Mutating a minibinder against an S24 family peptidase

The target is an S24 family peptidase from Betaproteobacteria, or possibly one domain of it, and the binder is a minibinder of 79 residues.

Target sequence: MNGAPTPAPTSACEGAESFALRVLGDSMAPEFTHGDIVVIEPDGRLGDGRFVLAWVNGEWTLRQLRGAPGAWRLEALDPRWPPQLLPDLAAVRGVVIQRARPGRRRETRHYP

Starting binder: MKKKKLNFIVQLGIDSKSIEQITFDFKTKTAKVSKKSKNIYDVNIYKKDGTIYVIVTDKDGKKWLLIFEDGNLFVDELN

Modelled complex:
């Protein structure tokens, strides 16, 4: 946690800022493919089925959060990446709230 | 959203171990690079009629147009 890069600027009085990331690789294909842009809300609502940004094994990782309190896991949509069990949600740094595809405005998607 | 300072951080073209950030403060129309990025050369911000346009140029000369409109992000590659 403390060694992880902080993707958003810190201001204790203003709350967390949303930010955009470019997706690398295909672990979340076909929902997120390499080169997609996702908007992350750091203080967004967590729950089963949400797509999340997590810091695991020294890498920023985009995954689907599955489970319930006490039994959380991170899943890739591509089965070549095995699930990762989570002891708690400390590794989760935000939720995906939007997907943008360069040059393809009609493929924009929102995640409530 | 109207009560909160809006910042949009764009992180482009990096591996999974590091994140290059460009912080945008849309209230003050300022931008800064929050990391010593070798991949971002230039950032230009333009605002018209409530829409924010951001042109990001990377070190290879590739240009990205980001458009923030009505809570939506749209992205185009310019070259």
């Amino acid at each position: 946690m403390n060694g992880a890069p902080t993707p958003a600027p810190t201001s204790a009085c203003e709350g967390a800022e949303s930010f955009a990331l470019r997706v690398l690789g295909d672990s979340m294909a076909p929902e997120f493919t390499h080169g997609d842009i996702v908007v992350i809300e750091p203080d967004g609502r967590l729950g089963d089925g949400r797509f999340v940004l997590a810091w695991v094994n020294g890498e920023w990782t985009l995954r689907q959060l599955r489970g319930a309190p006490g039994a959380w896991r991170l899943e890739a949509l591509d089965p070549r990446w095995p699930p990762q069990l989570l002891p708690d949600l400390a590794a989760v740094r935000g939720v995906v709230i939007q997907r943008a595809r360069p040059g393809r405005r009609r493929e924009t998607r929102h995640y409530p | 959203m109207k009560k909160k300072k809006l910042n949009f951080i764009v992180q482009l073209g990096i591996d999974s171990k590091s994140i290059e950030q460009i912080t945008f403060d849309f209230k003050t129309k300022t931008a800064k690079v929050s990391k010593k990025s070798k991949n971002i050369y230039d950032v230009n911000i333009y605002k018209k009629d409530g829409t924010i346009y951001v042109i990001v140029t990377d070190k290879d000369g590739k240009k990205w147009l980001l458009i923030f409109e009505d809570g939506n992000l749209f992205v185009d590659e310019l070259n």

The site on the target includes a strand running from F19 to R22, the hydrophobic strand residues I37 and V39, and a stretch from I97 to H110 whose loop carries R105. The starting binder meets it mainly through strands 1 and 7.

Every structure and binding outcome here is a computer prediction, with nothing measured in the laboratory. Each candidate is made from, and compared with, the best design so far, called the parent. All mutations are in the binder.

1. What does F8Y/V75Y do? Result: It is predicted to weaken binding. In the parent, F8 rests against target V39, while V75 contacts target I37 and P102 and shares a backbone hydrogen bond with target G103. The candidate cannot be placed reliably. Larger, more polar tyrosines may suit these hydrophobic surfaces poorly, though either mutation could be responsible.

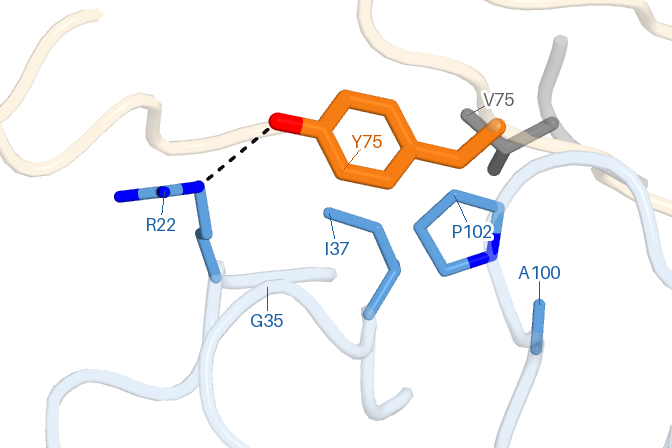
V75Y near target I37, A100 and P102, with the old side chain gray, the new one orange and target residues blue. The close-ups each come from a single predicted structure, whose polar contacts are dashed; a bond that most other predictions lack is treated as absent in the text.

2. How does I14P/Q21R/N72T/D76E fare? Result: Predicted affinity is higher, and this becomes the parent. On strand 7, T72 keeps the hydrogen bond to target H110 and adds packing against it, plausibly through threonine's methyl group. E76 retains the salt bridge to target R105 but loses the hydrogen bond to target G103. Positions 14 and 21 still only graze the target. Other contacts shift too, with I9 gaining target L21 and F8 losing target V39, and no single mutation can take the credit.

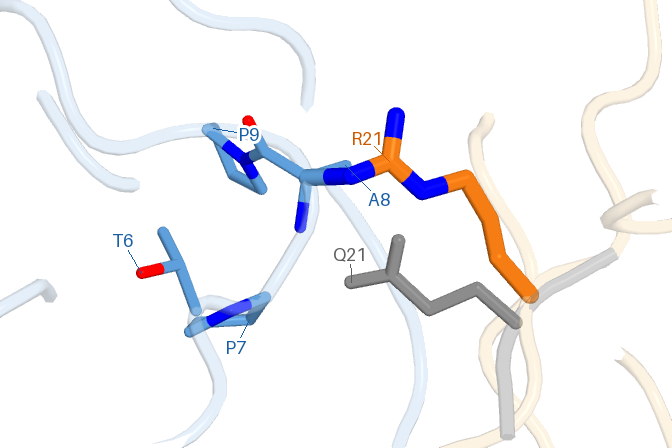
Q21R beside target T6, P7, A8 and P9.

3. What follows from N7E/E20F/T23I/K63R? Result: The candidate ranks lower. On strand 1, E7 keeps the backbone pairing with target S18 and A20, but loses asparagine's hydrogen bond to target E17 and its contact with target F19. Repulsion between the two glutamates is a possible cause. The other mutated positions have no lasting target contact before or after, while binder S16 and K17 lose their hold on target E59 and W60.

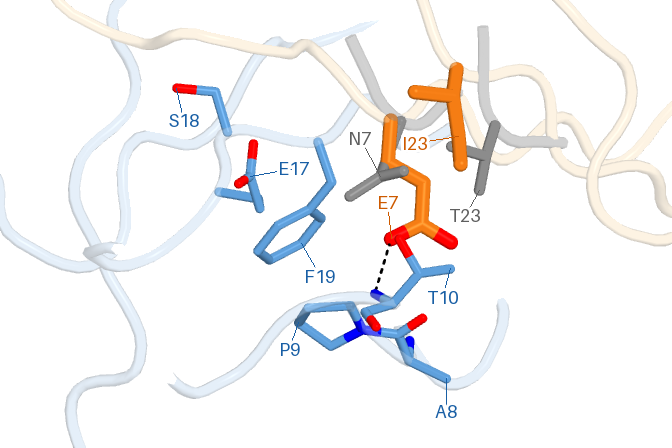
N7E and T23I with target P9, E17, S18 and F19.

4. What is the effect of L6K/W64Y/E76Y? Result: It is expected to reduce affinity greatly. The parent's L6 lies against target S18, W64 against target R22 and P102, and E76 pairs with target R105. No dependable binding arrangement emerges for the candidate. Charging a packing position, shrinking an aromatic ring and removing a salt bridge could each contribute.

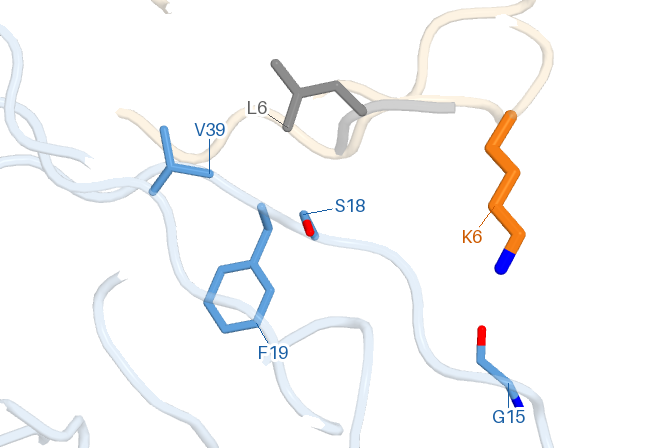
L6K, overlaid on the parent's pose, near target S18, F19 and V39.

5. What happens with N7T/I9N/E76D? Result: Predicted affinity is lower. In the parent, N7 hydrogen-bonds to target E17, I9 nestles against target F19 and L21, and E76 pairs with target R105. The new contacts are uncertain. Since aspartate made that salt bridge in the starting binder, a polar asparagine facing two hydrophobic side chains seems a likelier problem.

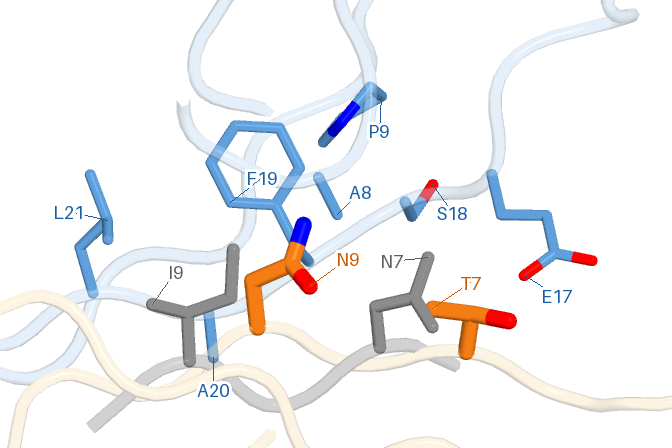
I9N and N7T, overlaid on the parent's pose, along target E17 to L21.

6. Where does T72N/F74Q/E76T rank? Result: It ranks far lower. On the parent's strand 7, T72 engages target H110, while F74 and E76 meet target R105 through packing and a salt bridge. The candidate has no trustworthy placement. An aromatic ring and an acid are both natural partners for arginine, so losing them together may be costly.

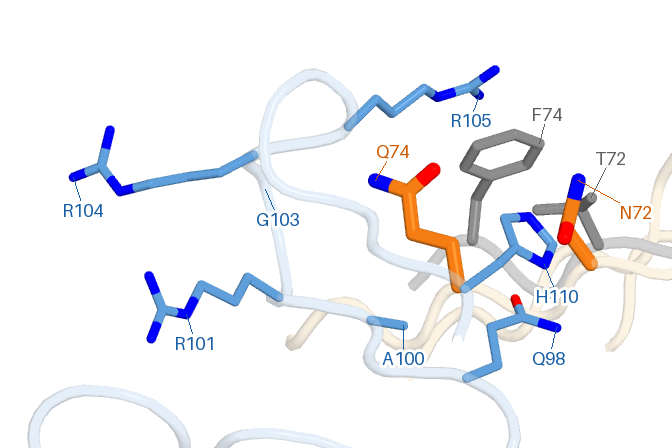
T72N and F74Q, overlaid on the parent's pose, near target Q98, R105 and H110.

7. What does V10I/T28D bring? Result: Predicted affinity is about the same, and the parent stays. Position 10 only brushes target A20 with either side chain, and loop position 28 has no persistent contact. Binder S16 loses its hydrogen bond to target E59 at no evident net cost.

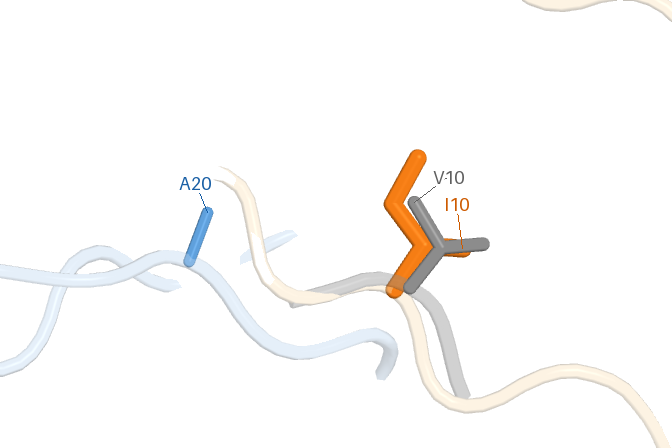
V10I beside target A20.

8. How does L6I/F8V/I9V/L73M compare? Result: It is predicted to weaken binding. In the parent, L6, F8 and I9 line target S18 to L21, and L73 contacts target V39. The candidate's position on the target is unresolved. Every replacement is hydrophobic, which suggests that size and shape matter as well.

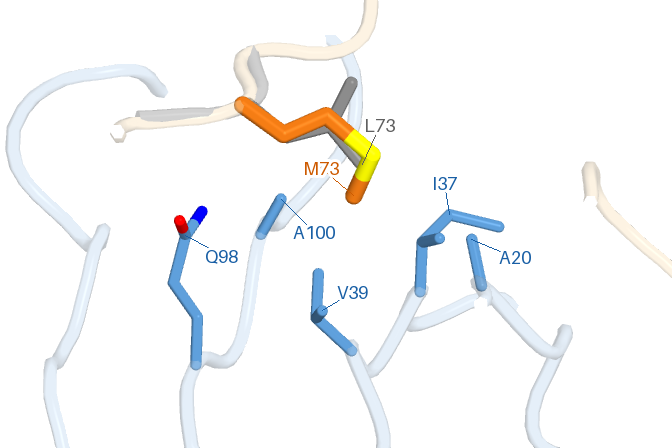
L73M near target I37, V39, Q98 and A100.

9. What comes of I9F/G71Q/E76I? Result: Predicted affinity is much lower. With no reliable complex, the clues come from the parent, where G71 hardly reaches target Q98. Phenylalanine may crowd the place I9 occupies against target F19 and L21, and isoleucine cannot replace the salt bridge from E76 to target R105.

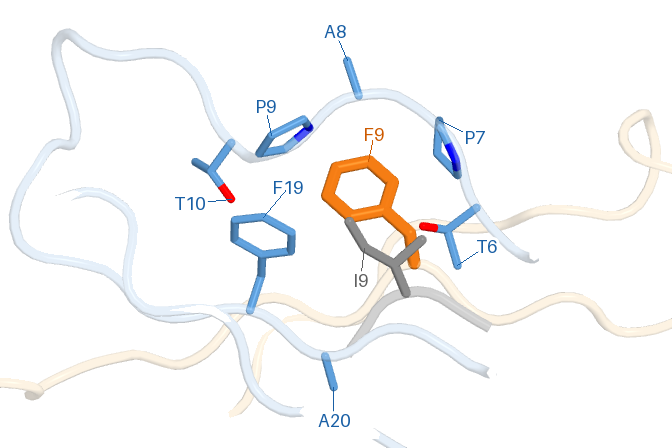
I9F with target P7, P9, F19 and A20.

10. What about I9F/T72H? Result: This also ranks far lower, and its contacts cannot be assigned. Phenylalanine at position 9 is common to both large losses, adding to the suspicion that it fits poorly. It is still not isolated, because histidine may disturb the hydrogen bond and packing between T72 and target H110.

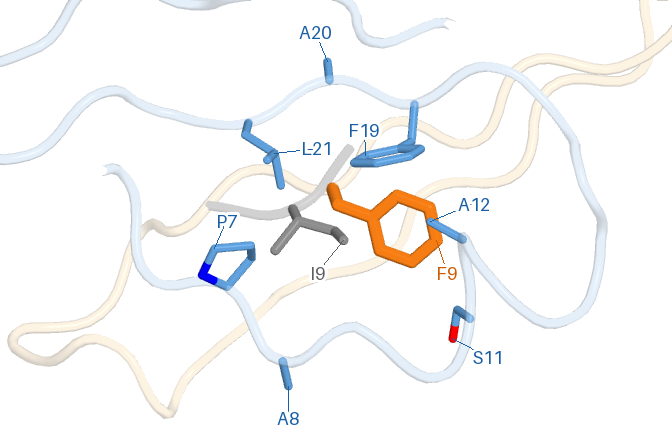
I9F with target P7, F19, A20 and L21.

11. What does N7T/S16R do? Result: It is expected to enhance affinity, and both mutations carry forward. T7 preserves the hydrogen bond to target E17 and the backbone pairing with target S18 and A20, though not the contact with target F19. In the loop, R16 gives up serine's bonds to target E59 and W60 and sits near the like-charged target R22. These local changes do not explain the gain, but a new salt bridge from binder K3 to target D43 may contribute.

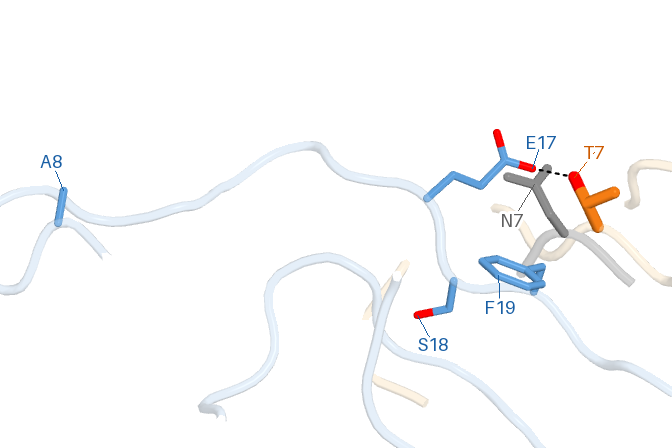
N7T beside target A8, E17, S18 and F19.

12. How does V10I/Y41K/G71R fare? Result: It ranks higher and becomes the parent. I10 and K41 have no stable target contact, and R71 only skims target Q98, much as glycine did. Binder F8 also loses contact with target A20, so the interface offers no clear explanation.

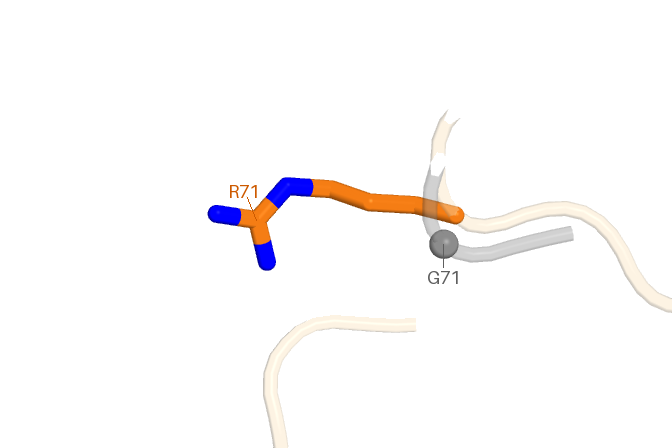
G71R, with no target residue near enough to show.

13. What is the effect of T23K/I67D? Result: It is predicted to weaken binding greatly. Position 23 stays at the fringe of target E17, while D67 turns a glancing contact with target R105 into a salt bridge. Binder R16 gains contacts too, but K3 loses its salt bridge to target D43, and L6 leaves target F19 and A20. Aspartate tends to be a poor strand former and may unsettle strand 6, outweighing the new charge pair.

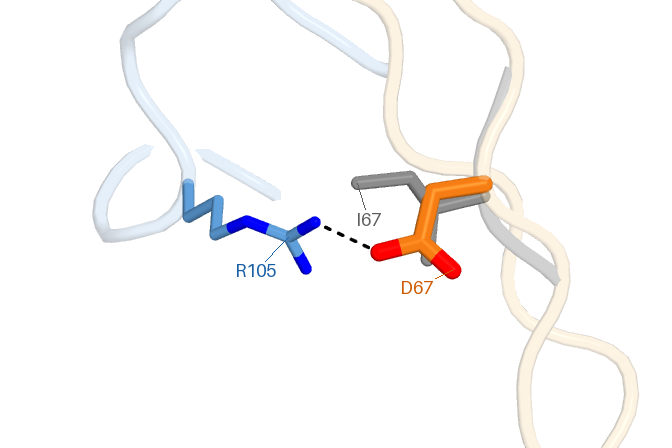
I67D beside target R105.

14. What happens with V54I/D70G? Result: Predicted affinity is higher, making this the new parent. Neither position holds a target contact before or after. Elsewhere, binder K3, F8 and L73 gain packing with target A16, A20 and A100 respectively, while other packing is lost. The benefit may be indirect, through a bulkier side chain on strand 5 or a more flexible turn before strand 7.

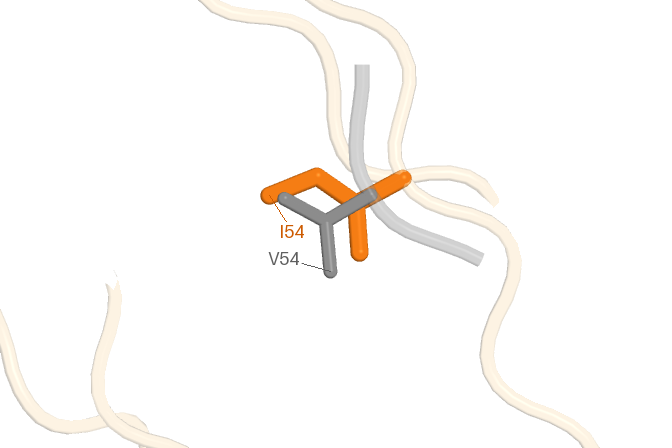
V54I, with no target residue near enough to show.

15. Where does I9V/R16T rank? Result: It ranks far lower. V9 keeps the backbone bond to target A20 and the contact with target L21 but, one carbon smaller, no longer packs against target F19. T16 loses the contact that the parent's arginine now makes with target L24. Either loss of packing could account for the drop.

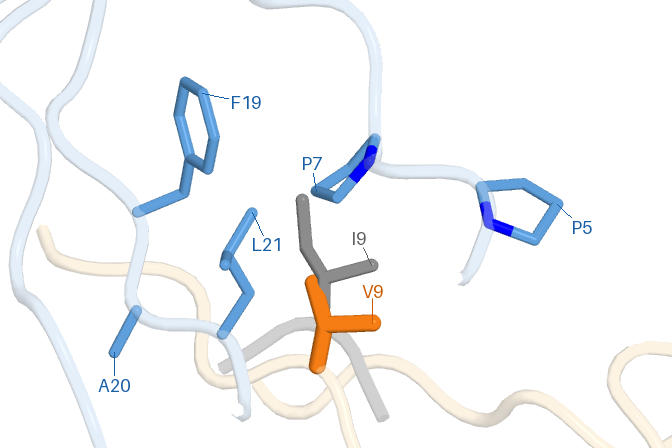
I9V with target P7, F19, A20 and L21.

16. What follows from L6R/L73F? Result: It is expected to reduce affinity sharply. F73 keeps leucine's contacts with target Q98 and A100 and adds target I37 and V39. However, R6 loses close packing with target S18 and F19, the binder shifts, and K3 lets go of target A16 and D43. Extra contact on strand 7 apparently cannot offset the disruption around strand 1.

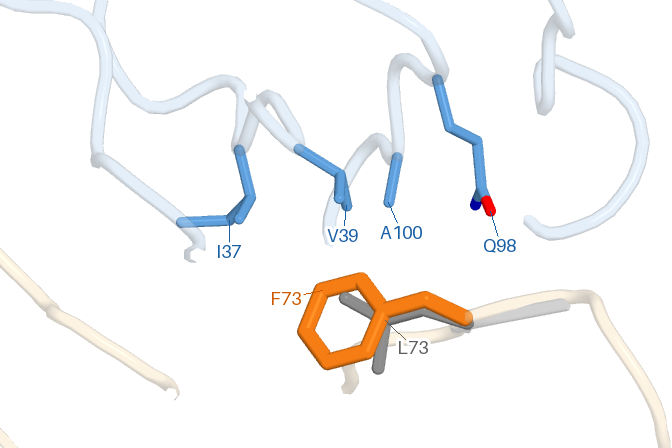
L73F among target I37, V39, Q98 and A100.

17. How does I9A/E69D compare? Result: Predicted affinity is much lower. A9 still contacts target F19 and forms backbone bonds with target A20 and L21, but the packing against L21 is gone. D69, shorter than glutamate, loses the salt bridge to target R105. Binder L6, L73 and F74 also shed contacts, although R16 gains some. Side-chain reach may matter at both mutated positions.

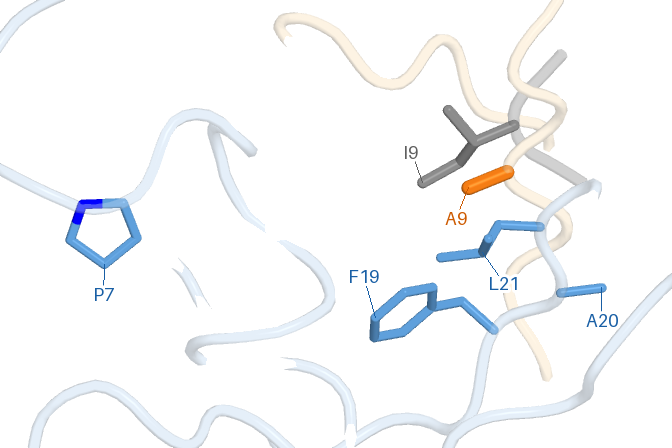
I9A with target P7, F19, A20 and L21.

18. What comes of F8Y/R16S/L73E/E76T? Result: It is predicted to weaken binding by a wide margin. The parent's F8, R16 and L73 rest against target A20, L24 and A100 respectively, while E76 now only brushes target G103. The candidate yields no reliable arrangement. A charge in leucine's hydrophobic setting is one plausible cause among several.

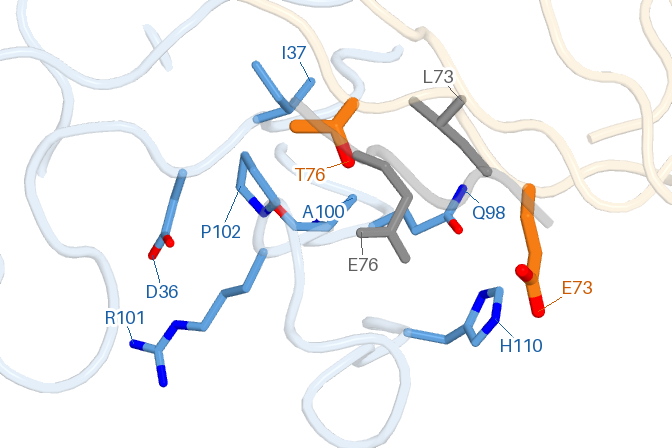
L73E and E76T, overlaid on the parent's pose, near target I37, Q98, A100 and P102.

19. What does K2L/R21P do? Result: The candidate ranks far lower. The faint contacts of K2 with target E41 and of R21 with target P7 disappear, and L73 parts from target A100. That hardly explains so large a drop. Proline lacks a backbone amide hydrogen and may distort the binder's strand 2.

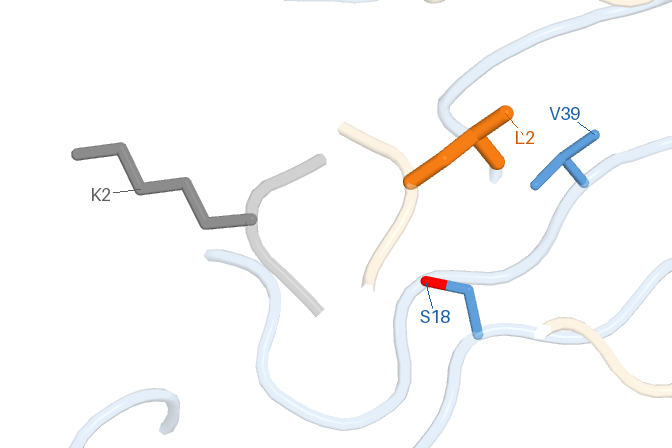
K2L, with the parent overlaid on the candidate's pose, near target S18 and V39.

The best design is candidate 14, whose predicted affinity is far higher than that of the starting binder. It carries N7T/V10I/I14P/S16R/Q21R/Y41K/V54I/D70G/G71R/N72T/D76E, and its interface is modelled with confidence.

Final binder: MKKKKLTFIIQLGPDRKSIERITFDFKTKTAKVSKKSKNIKDVNIYKKDGTIYIIVTDKDGKKWLLIFEGRTLFVEELN

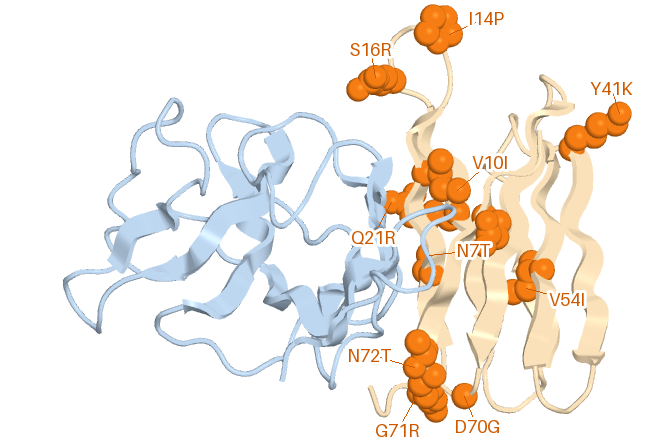
The whole final complex, with the target pale blue, the binder pale orange and side chains that differ from the start as orange spheres.

What does this target want from a binder? The predictions favor a strand 1 that pairs its backbone with target S18 and A20, with leucine at binder position 6, a small neutral polar residue at 7, phenylalanine at 8 and isoleucine at 9 against target F19 and L21. Every candidate that replaces I9 ranks lower, though each has other mutations too. On either side, binder K3 pairs with target D43 and binder R16 contacts target L24.

Around strand 7, they favor threonine at 72 against target H110, leucine at 73 against target A100, and valine at 75 against target I37 and P102. Target R105 is met by an aromatic ring at 74 and an acid long enough to reach it, E69 in the final design.

The predictions argue against charges at packing positions 6 and 73, an acid facing target E17, and proline at 21 or aspartate at 67 within the binder's strands. These are inferences from combined mutations, and an added contact is worth seeking only if the rest of the interface holds.